Designing an antibody Fv against a Caballeronia recombinase

An arginine on a β-strand of the target, paired at the outset with a heavy-chain glutamate, is the landmark of this site. The target is a phage integrase family site-specific recombinase from Caballeronia. Every structure and binding outcome here is computed, and none is measured.

Target sequence: MPRYVEPKSELAFRNAKTGPKPYLLSDGQGLSLRIRPNGVKTWLLRYRRPGTGKENFLSLGPYPDVSLIEARRRAASARDLVREGTDPVEQ

Starting Fv: VH: EVQLVESGGGLVQPGGSLRLSCAASGFTFSKSEMSWVRQAPGKGLEWVSLITRSGKTFYADSVKGRFIISRDNSKNTLYLQMNSLRAEDTAVYYCARETDDGDALVWGQGTTVTVSS VL: DIQLTQSPSFLSASVGDRVTITCRASQGIDLFLAWYQQKPGKAPKLLIYGANNLQSGVPSRFSGSGSGTEFKLTISSLQPEDFATYYCQQAYDGTPITFGQGTRLEIK

The predicted pose of the binder on its target:
């Protein structure tokens, strides 16, 4: 189980700066914003596939088109599918 | 259905210029990163240039200063202006769209550029 | 820049065989690797994205695995239409986008 990460404000994600390498800005429960050096920001959910237990990333959409609130909703829906034994990337 | 159709290839002498076009459909072009990738005869794949959705441009060292990538979102068209062409620029040039899901590419069918005396 | 090295460069196999192609990255790229199939005279076709996600319309005999610096493409039961050249690709830092040198798979 990953360590608990406190949820962040919308401002934290809006103000996230590019760096020389891609990085993940975590919102907890496997949700992160991936910030690439070219300025592209994408919501990702890191999870374990129900069938194999292997780690995977599910793309939840681009920031800011997908808001923090919507990203959290999509992440929660995907986590529910995983708990039910369904791999969300296959949906 | 995503479609990418390249055009503008042909035979050109060393030092010459060509402009390639890529007509895009089946996705929101203005929200996509776009690249040109080339393949010399019998060789592997080589990335040439990328333009982001906001218009920022990047080039492989081998073409920097000679090639200019651009886009026209109103026409759903990607361009590559190729100047000061050399024999080693001979290749099939592919238009490619970066996917949303993990840094992967969807490809057009390519247009052939031949640089020869 | 992130270099990708494929092995083997050439593979001869029979219909029905299980084949595995390896791609090694010079730096960790997490799960951000794609695999393509290319037939002579045709554009590359996306098979696997995100290391282990099958692209829509690709037969289930294709699978991907790995993370970090080592990745594999597996074809569980080779079919006649699978004879092609295979490439791995990454765009982890955004640019440059780089490819492996390719693996040519031929019928024995």
């Amino acid at each position: 189980m990953p360590r608990y990460v406190e949820p962040k404000s919308e401002l934290a994600f809006r103000n996230a700066k590019t760096g020389p390498k891609p990085y993940l800005l975590s919102d907890g429960q496997g949700l992160s914003l991936r910030i690439r050096p070219n300025g592209v920001k994408t919501w990702l959910l890191r999870y374990r596939r129900p069938g194999t237990g292997k780690e995977n990333f599910l793309s939840l959409g681009p920031y800011p088109d997908v808001s923090l609130i919507e990203a959290r909703r999509r992440a929660a829906s995907a986590r529910d599918l995983v708990r039910e034994g369904t791999d969300p990337v296959e949906q | 259905e995503v479609q990418l159709v390249e055009s503008g290839g042909g035979l050109v002498q060393p030092g010459g210029s060509l402009r390639l076009s890529c007509a895009a459909s089946g996705f929101t072009f203005s929200k996509s990163e776009m690249s040109w990738v080339r393949q010399a005869p019998g060789k592997g794949l080589e990335w040439v240039s990328l333009i982001t959705r906001s218009g920022k441009t990047f080039y492989a060292d081998s073409v920097k200063g000679r090639f200019i990538i651009s886009r026209d979102n109103s026409k759903n068209t990607l361009y590559l202006q190729m100047n000061s062409l050399r024999a080693e620029d001979t290749a099939v040039y592919y238009c490619a769209r970066e996917t949303d899901d993990g840094d992967a590419l969807v490809w057009g069918q390519g247009t052939t550029v031949t640089v020869s005396s | 820049d992130i270099q990708l090295t494929q092995s083997p460069s050439f593979l001869s196999a029979s219909v029905g065989d299980r084949v595995t192609i390896t791609c090694r990255a010079s730096q960790g790229i997490d799960l951000f690797l794609a695999w393509y199939q290319q037939k002579p005279g045709k554009a590359p076709k996306l098979l696997i994205y995100g290391a282990n996600n099958l692209q829509s319309g690709v037969p289930s005999r294709f699978s991907g695995s790995g993370s970090g610096t080592e990745f594999k493409l597996t074809i569980s039961s080779l079919q006649p239409e699978d004879f092609a050249t295979y490439y791995c690709q990454q765009a982890y830092d955004g640019t440059p986008i780089t490819f492996g040198q390719g693996t040519r798979l031929e019928i024995k």

The prefixes H: and L: mark the binder's heavy and light chains, and unprefixed residues, such as the landmark Arg36, are the target's. Numbering is sequential along each chain. Each mutant is compared with the parent, the best design so far.

1. Q: What does L:Leu31→Phe/L:Asn53→Asp do? A: Predicted affinity decreases sharply, and the starting Fv remains the parent. L:Leu31 in CDR-L1 rests against Asn56 and Phe57, while L:Asn53 in CDR-L2 hydrogen-bonds to Arg49 and Asn56. The mutant cannot be placed reliably. Extra bulk or the loss of an amide donor may be responsible, but the two are not separated.

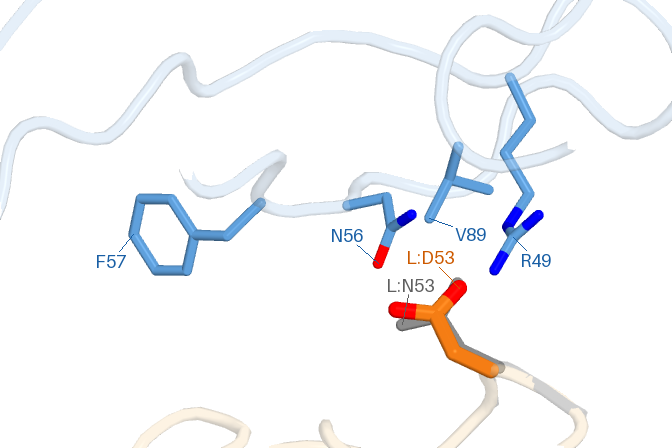
L:Asn53→Asp laid onto the parent's pose near Arg49 and Asn56, with the old side chain gray, the new one orange and target residues blue. In every panel, a dashed line is a polar contact in that particular model; only those that persist from model to model count as bonds in the text.

2. Q: What happens with H:Glu98→Asp in CDR-H3? A: Predicted affinity is essentially unchanged, and the parent stays. Glutamate forms a salt bridge with Arg36, which the shorter aspartate only grazes here. The backbone hydrogen bond from L:Tyr92 to Arg34 also goes. The contacts do not explain why these losses cost so little.

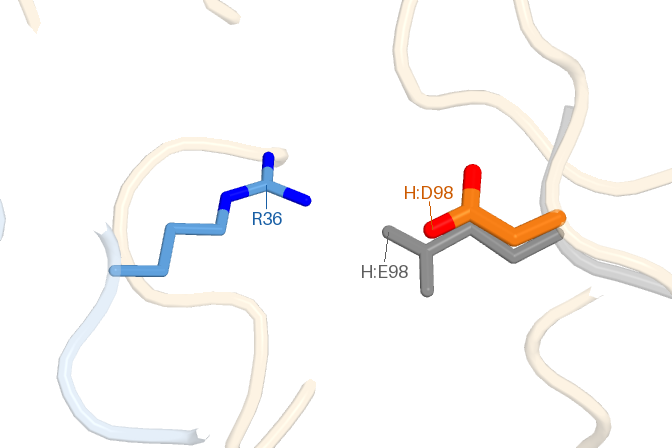
H:Glu98→Asp beside Arg36.

3. Q: How does L:Asp93→Tyr in CDR-L3 fare? A: It is expected to hurt badly and is dropped. The aspartate only brushes Pro22 and Pro37, yet the mutant has no dependable binding pose. Losing an acid near a basic surface may matter, as may the added bulk.

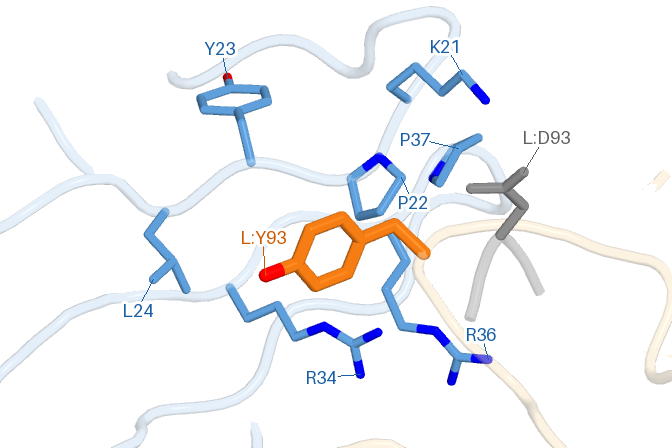
L:Asp93→Tyr laid onto the parent's pose near Lys21, Pro22 and Pro37.

4. Q: What about L:Phe32→Asp/L:Asp93→Phe? A: The pair is predicted to destabilize the complex severely and is not kept. In the parent, L:Phe32 lies against Arg34, Leu44 and Phe57, a largely hydrophobic patch that should suit aspartate poorly. Position 93 again trades its acid for a ring. With no trustworthy pose, the blame cannot be divided.

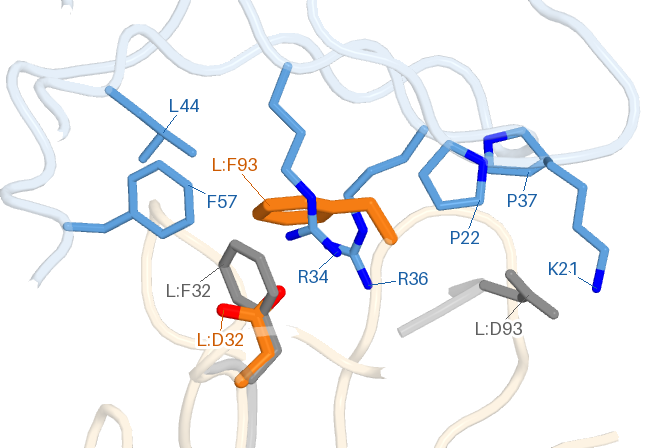
L:Phe32→Asp/L:Asp93→Phe laid onto the parent's pose near Pro22, Arg34, Leu44 and Phe57.

5. Q: What does H:Arg53→Tyr/H:Lys56→Arg do in CDR-H2? A: Predicted affinity increases, and this mutant becomes the parent. H:Arg53 scarcely reaches Pro62, whereas tyrosine rests on it and hydrogen-bonds to the Tyr63 backbone. H:Lys56 has no lasting contact, whereas arginine lies against Asn38 and bonds to its backbone. Nearby, H:Thr52 now meets Val40. Either substitution, or both, could supply the gain.

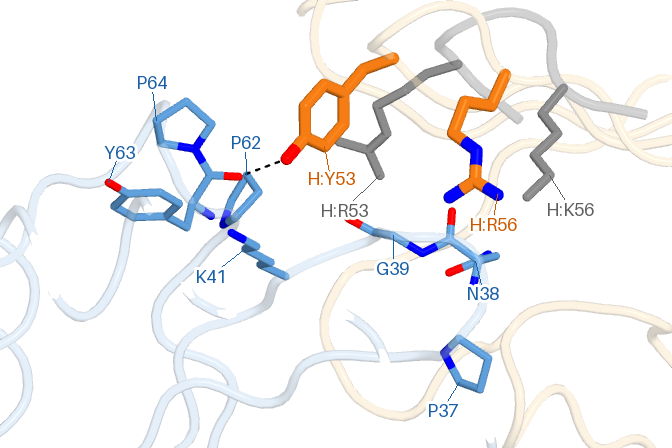
H:Arg53→Tyr/H:Lys56→Arg with Asn38, Pro62 and Tyr63.

6. Q: What is the effect of L:Tyr92→Trp in CDR-L3? A: It is predicted to stabilize the complex and is carried forward. Tyrosine leans on Pro22, while tryptophan spreads across Pro22, Tyr23, Leu24 and Arg34, and its backbone hydrogen-bonds to Arg36. The broader ring probably buries more nonpolar surface. That appears to outweigh the loss of bonds from L:Gln27 and L:Asp93 to Lys21.

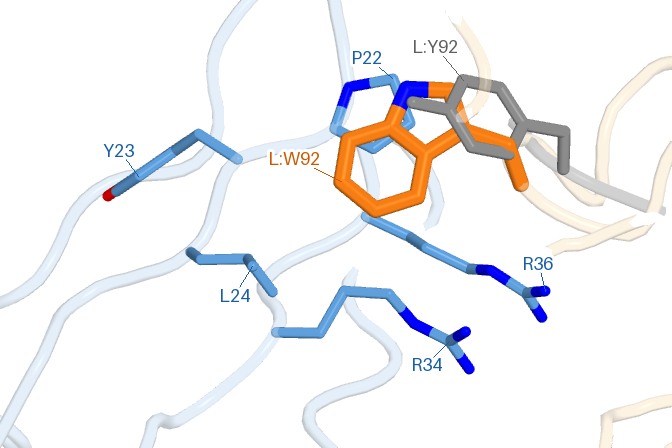
L:Tyr92→Trp among Pro22, Tyr23, Leu24, Arg34 and Arg36.

7. Q: How does L:Gly94→Asp, in the same loop, fare? A: This substitution is expected to help, and it joins the parent. Glycine hardly meets Arg36 or Asn38. Aspartate sits against Arg36, forms a salt bridge with it and hydrogen-bonds to Asn38. A short acid seems well matched to this pair of hydrogen-bond donors. Elsewhere, H:Tyr53 slips off Pro62.

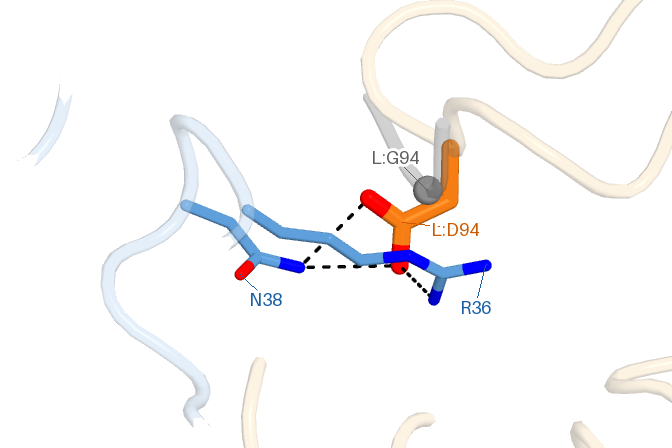
L:Gly94→Asp beside Arg36 and Asn38.

8. Q: What happens with H:Tyr53→Asn? A: Predicted affinity holds about level, so tyrosine stays. In this parent the ring touches Val40, while asparagine finds no consistent partner. That contact therefore seems to contribute little.

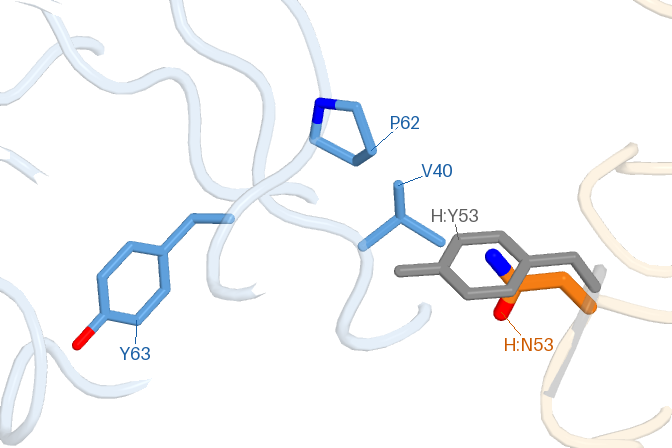
H:Tyr53→Asn near Val40, Pro62 and Tyr63.

9. Q: What does L:Trp92→Gly do? A: Predicted affinity decreases steeply, and the parent stands. Tryptophan covers Pro22, Tyr23, Leu24 and Arg34, but glycine only skims Pro22 and Arg34. The backbone bond of L:Ala91 also moves from Arg36 to Arg34. Removing the ring probably uncovers the patch and loosens the loop.

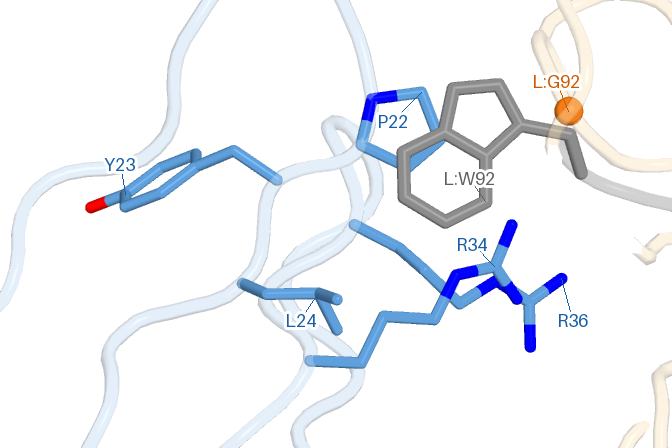
L:Trp92→Gly with Pro22, Tyr23, Leu24, Arg34 and Arg36.

10. Q: What about L:Leu31→Lys/L:Asp94→Gln? A: A large destabilization of the complex is predicted, and neither is kept. Leucine lies along Glu55, Asn56 and Phe57. Lysine keeps Phe57 and bonds to the Glu55 backbone, but loses Asn56. Glutamine hydrogen-bonds to Arg36 and Asn38 without aspartate's salt bridge. Both substitutions make the binder more positive against an arginine-rich face, a plausible shared cause.

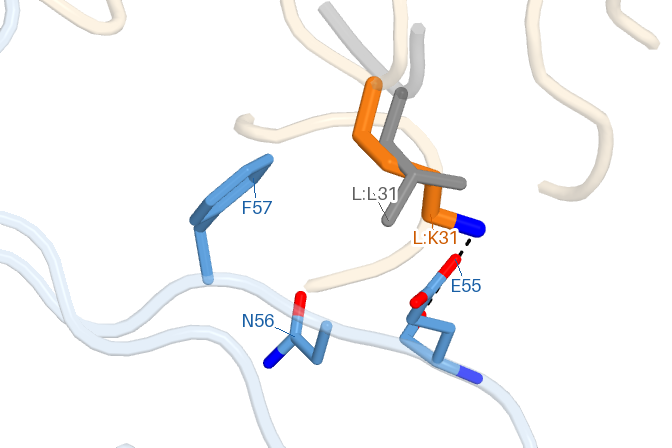
L:Leu31→Lys beside Glu55, Asn56 and Phe57.

11. Q: How does L:Trp92→Asp fare? A: It is expected to hurt greatly, so tryptophan remains. The mutant yields no credible pose. Although Arg34 and Arg36 are close, a small acid presumably cannot replace the ring's cover of Pro22, Tyr23 and Leu24.

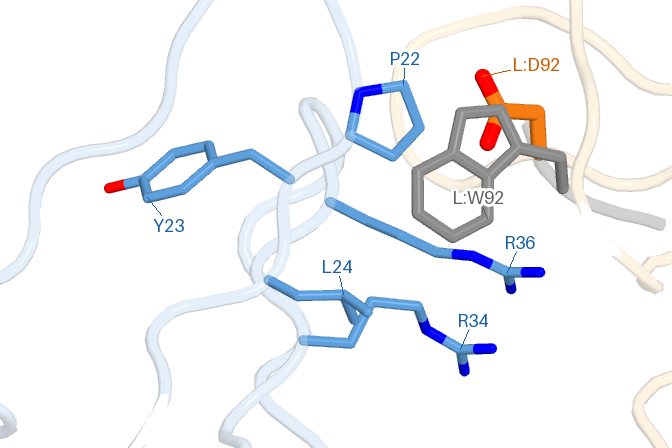
L:Trp92→Asp laid onto the parent's pose near Pro22, Tyr23, Leu24, Arg34 and Arg36.

12. Q: What is the effect of H:Arg56→Ser/H:Glu98→Asp? A: Predicted affinity decreases, and the parent is retained. Serine loses arginine's hydrogen bond to the Asn38 backbone, while aspartate this time preserves the salt bridge to Arg36. Because H:Glu98→Asp alone is neutral in mutant 2, position 56 is the likelier cause, though that comparison uses an earlier parent.

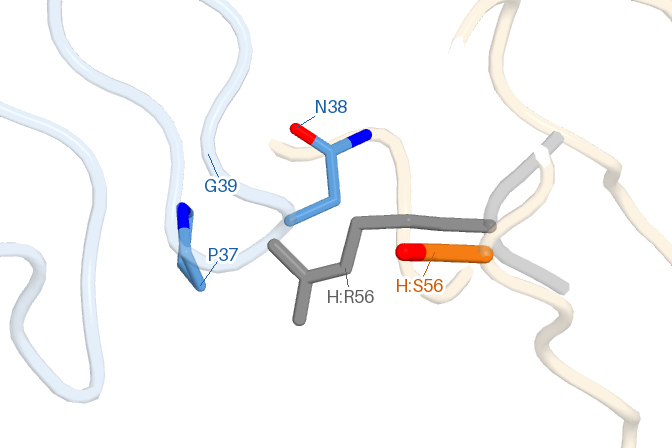
H:Arg56→Ser near Pro37, Asn38 and Gly39.

13. Q: What does H:Asp103→Ile/L:Phe32→Trp do? A: The pair is predicted to destabilize the complex strongly and is discarded. H:Asp103 in CDR-H3 forms salt bridges with Arg34 and Arg36, whereas isoleucine holds no stable contact. The bridge from H:Glu98 to Arg36 disappears too. Tryptophan keeps phenylalanine's contacts with Leu44 and Phe57 and adds Arg34. The lost charge pairing is the more obvious suspect, but neither substitution is tested alone.

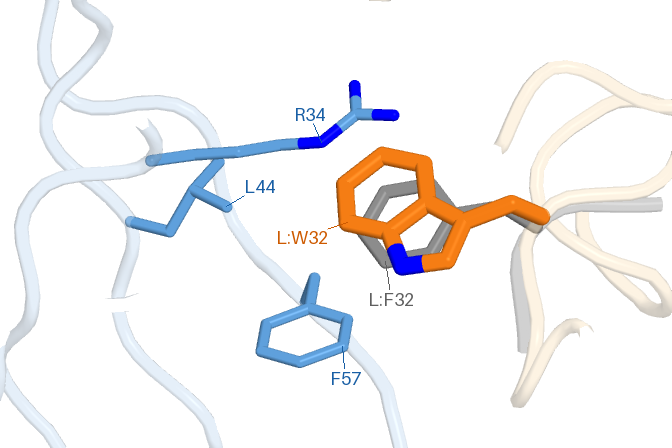
L:Phe32→Trp with Arg34, Leu44 and Phe57.

14. Q: What happens with H:Glu98→Tyr/L:Trp92→Tyr? A: There is a large decrease in predicted affinity, and the parent stays. H:Tyr98 touches and hydrogen-bonds to Arg36 but cannot form glutamate's salt bridge. L:Tyr92 rests on Pro22 and bonds to its backbone, giving up Tyr23, Leu24 and Arg34. This reverses the substitution of mutant 6, so it probably explains part of the loss. The share from position 98 is unknown.

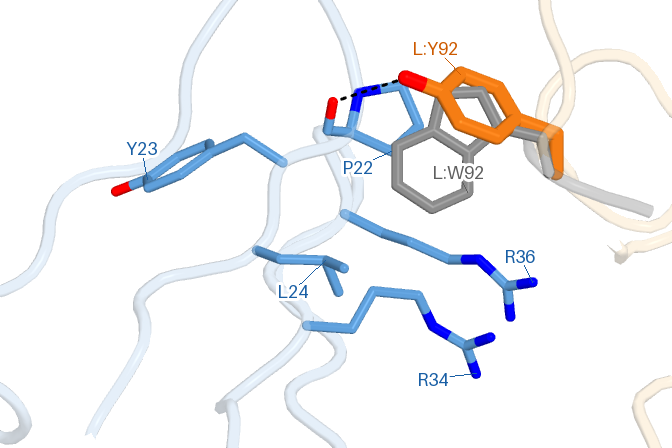
L:Trp92→Tyr with Pro22, Tyr23, Leu24, Arg34 and Arg36.

15. Q: How does L:Asp93→Met fare? A: It is expected to hurt considerably and is not adopted. Aspartate touches Pro22, and methionine touches both Pro22 and Lys21, so the local contacts do not explain the result. Elsewhere, H:Thr52 leaves Val40 and H:Asp101 loses its bond to the Ser59 backbone. As with tyrosine and phenylalanine here, losing a small, negatively charged residue may be what matters.

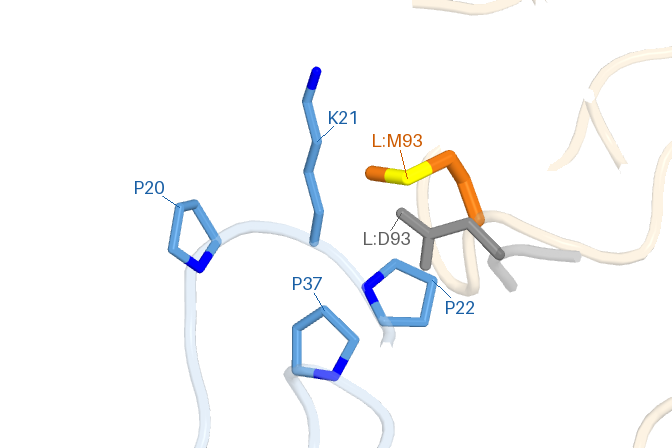
L:Asp93→Met near Lys21, Pro22 and Pro37.

16. Q: What does L:Asn52→His do in CDR-L2? A: Predicted affinity barely moves, and asparagine is kept. Both residues hydrogen-bond to the Glu55 backbone. Histidine exchanges the bond to Arg49 for contact with Lys54 and Asn56, while H:Asp103 loses its salt bridge to Arg36. The gains and losses may roughly cancel.

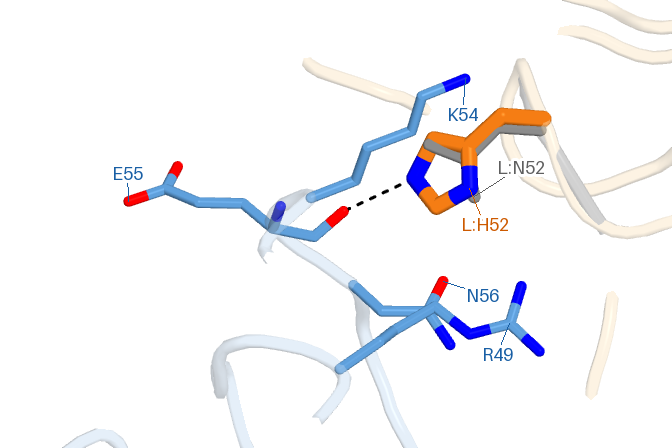
L:Asn52→His with Arg49, Lys54, Glu55 and Asn56.

The best design overall is mutant 7, carrying H:Arg53→Tyr/H:Lys56→Arg/L:Tyr92→Trp/L:Gly94→Asp. Its predicted affinity is far higher than that of the starting Fv, and its interface is modelled with confidence.

Final Fv: VH: EVQLVESGGGLVQPGGSLRLSCAASGFTFSKSEMSWVRQAPGKGLEWVSLITYSGRTFYADSVKGRFIISRDNSKNTLYLQMNSLRAEDTAVYYCARETDDGDALVWGQGTTVTVSS VL: DIQLTQSPSFLSASVGDRVTITCRASQGIDLFLAWYQQKPGKAPKLLIYGANNLQSGVPSRFSGSGSGTEFKLTISSLQPEDFATYYCQQAWDDTPITFGQGTRLEIK

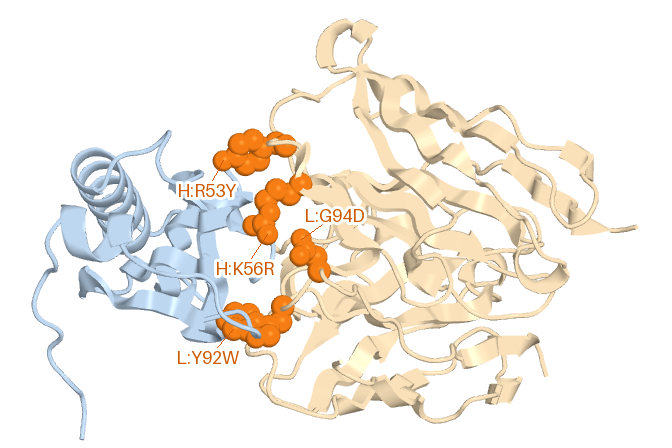
The final complex, with the target pale blue, the binder pale orange and side chains that differ from the start as orange spheres.

For this target, the predictions favor acids around Arg34 and Arg36, next to a broad aromatic ring. The clearest evidence supports L:Trp92 over Pro22, Tyr23 and Leu24, L:Asp94 against Arg36 and Asn38, and keeping L:Asp93 despite its modest contact. H:Asp103 and an acid at H:98, either glutamate or aspartate, complete the charge pairing.

With less certainty, since these positions change only in pairs, the predictions favor H:Arg56 reaching the Asn38 backbone, nonpolar L:Leu31 and L:Phe32 against Phe57, and L:Asn53 bonding to Arg49 and Asn56. H:53 and L:52 each tolerate the alternative tried in the final parent. The things to avoid are a smaller side chain at L:92, a bulky uncharged one at L:93, and combinations that strip acids from the binder where it faces the arginines.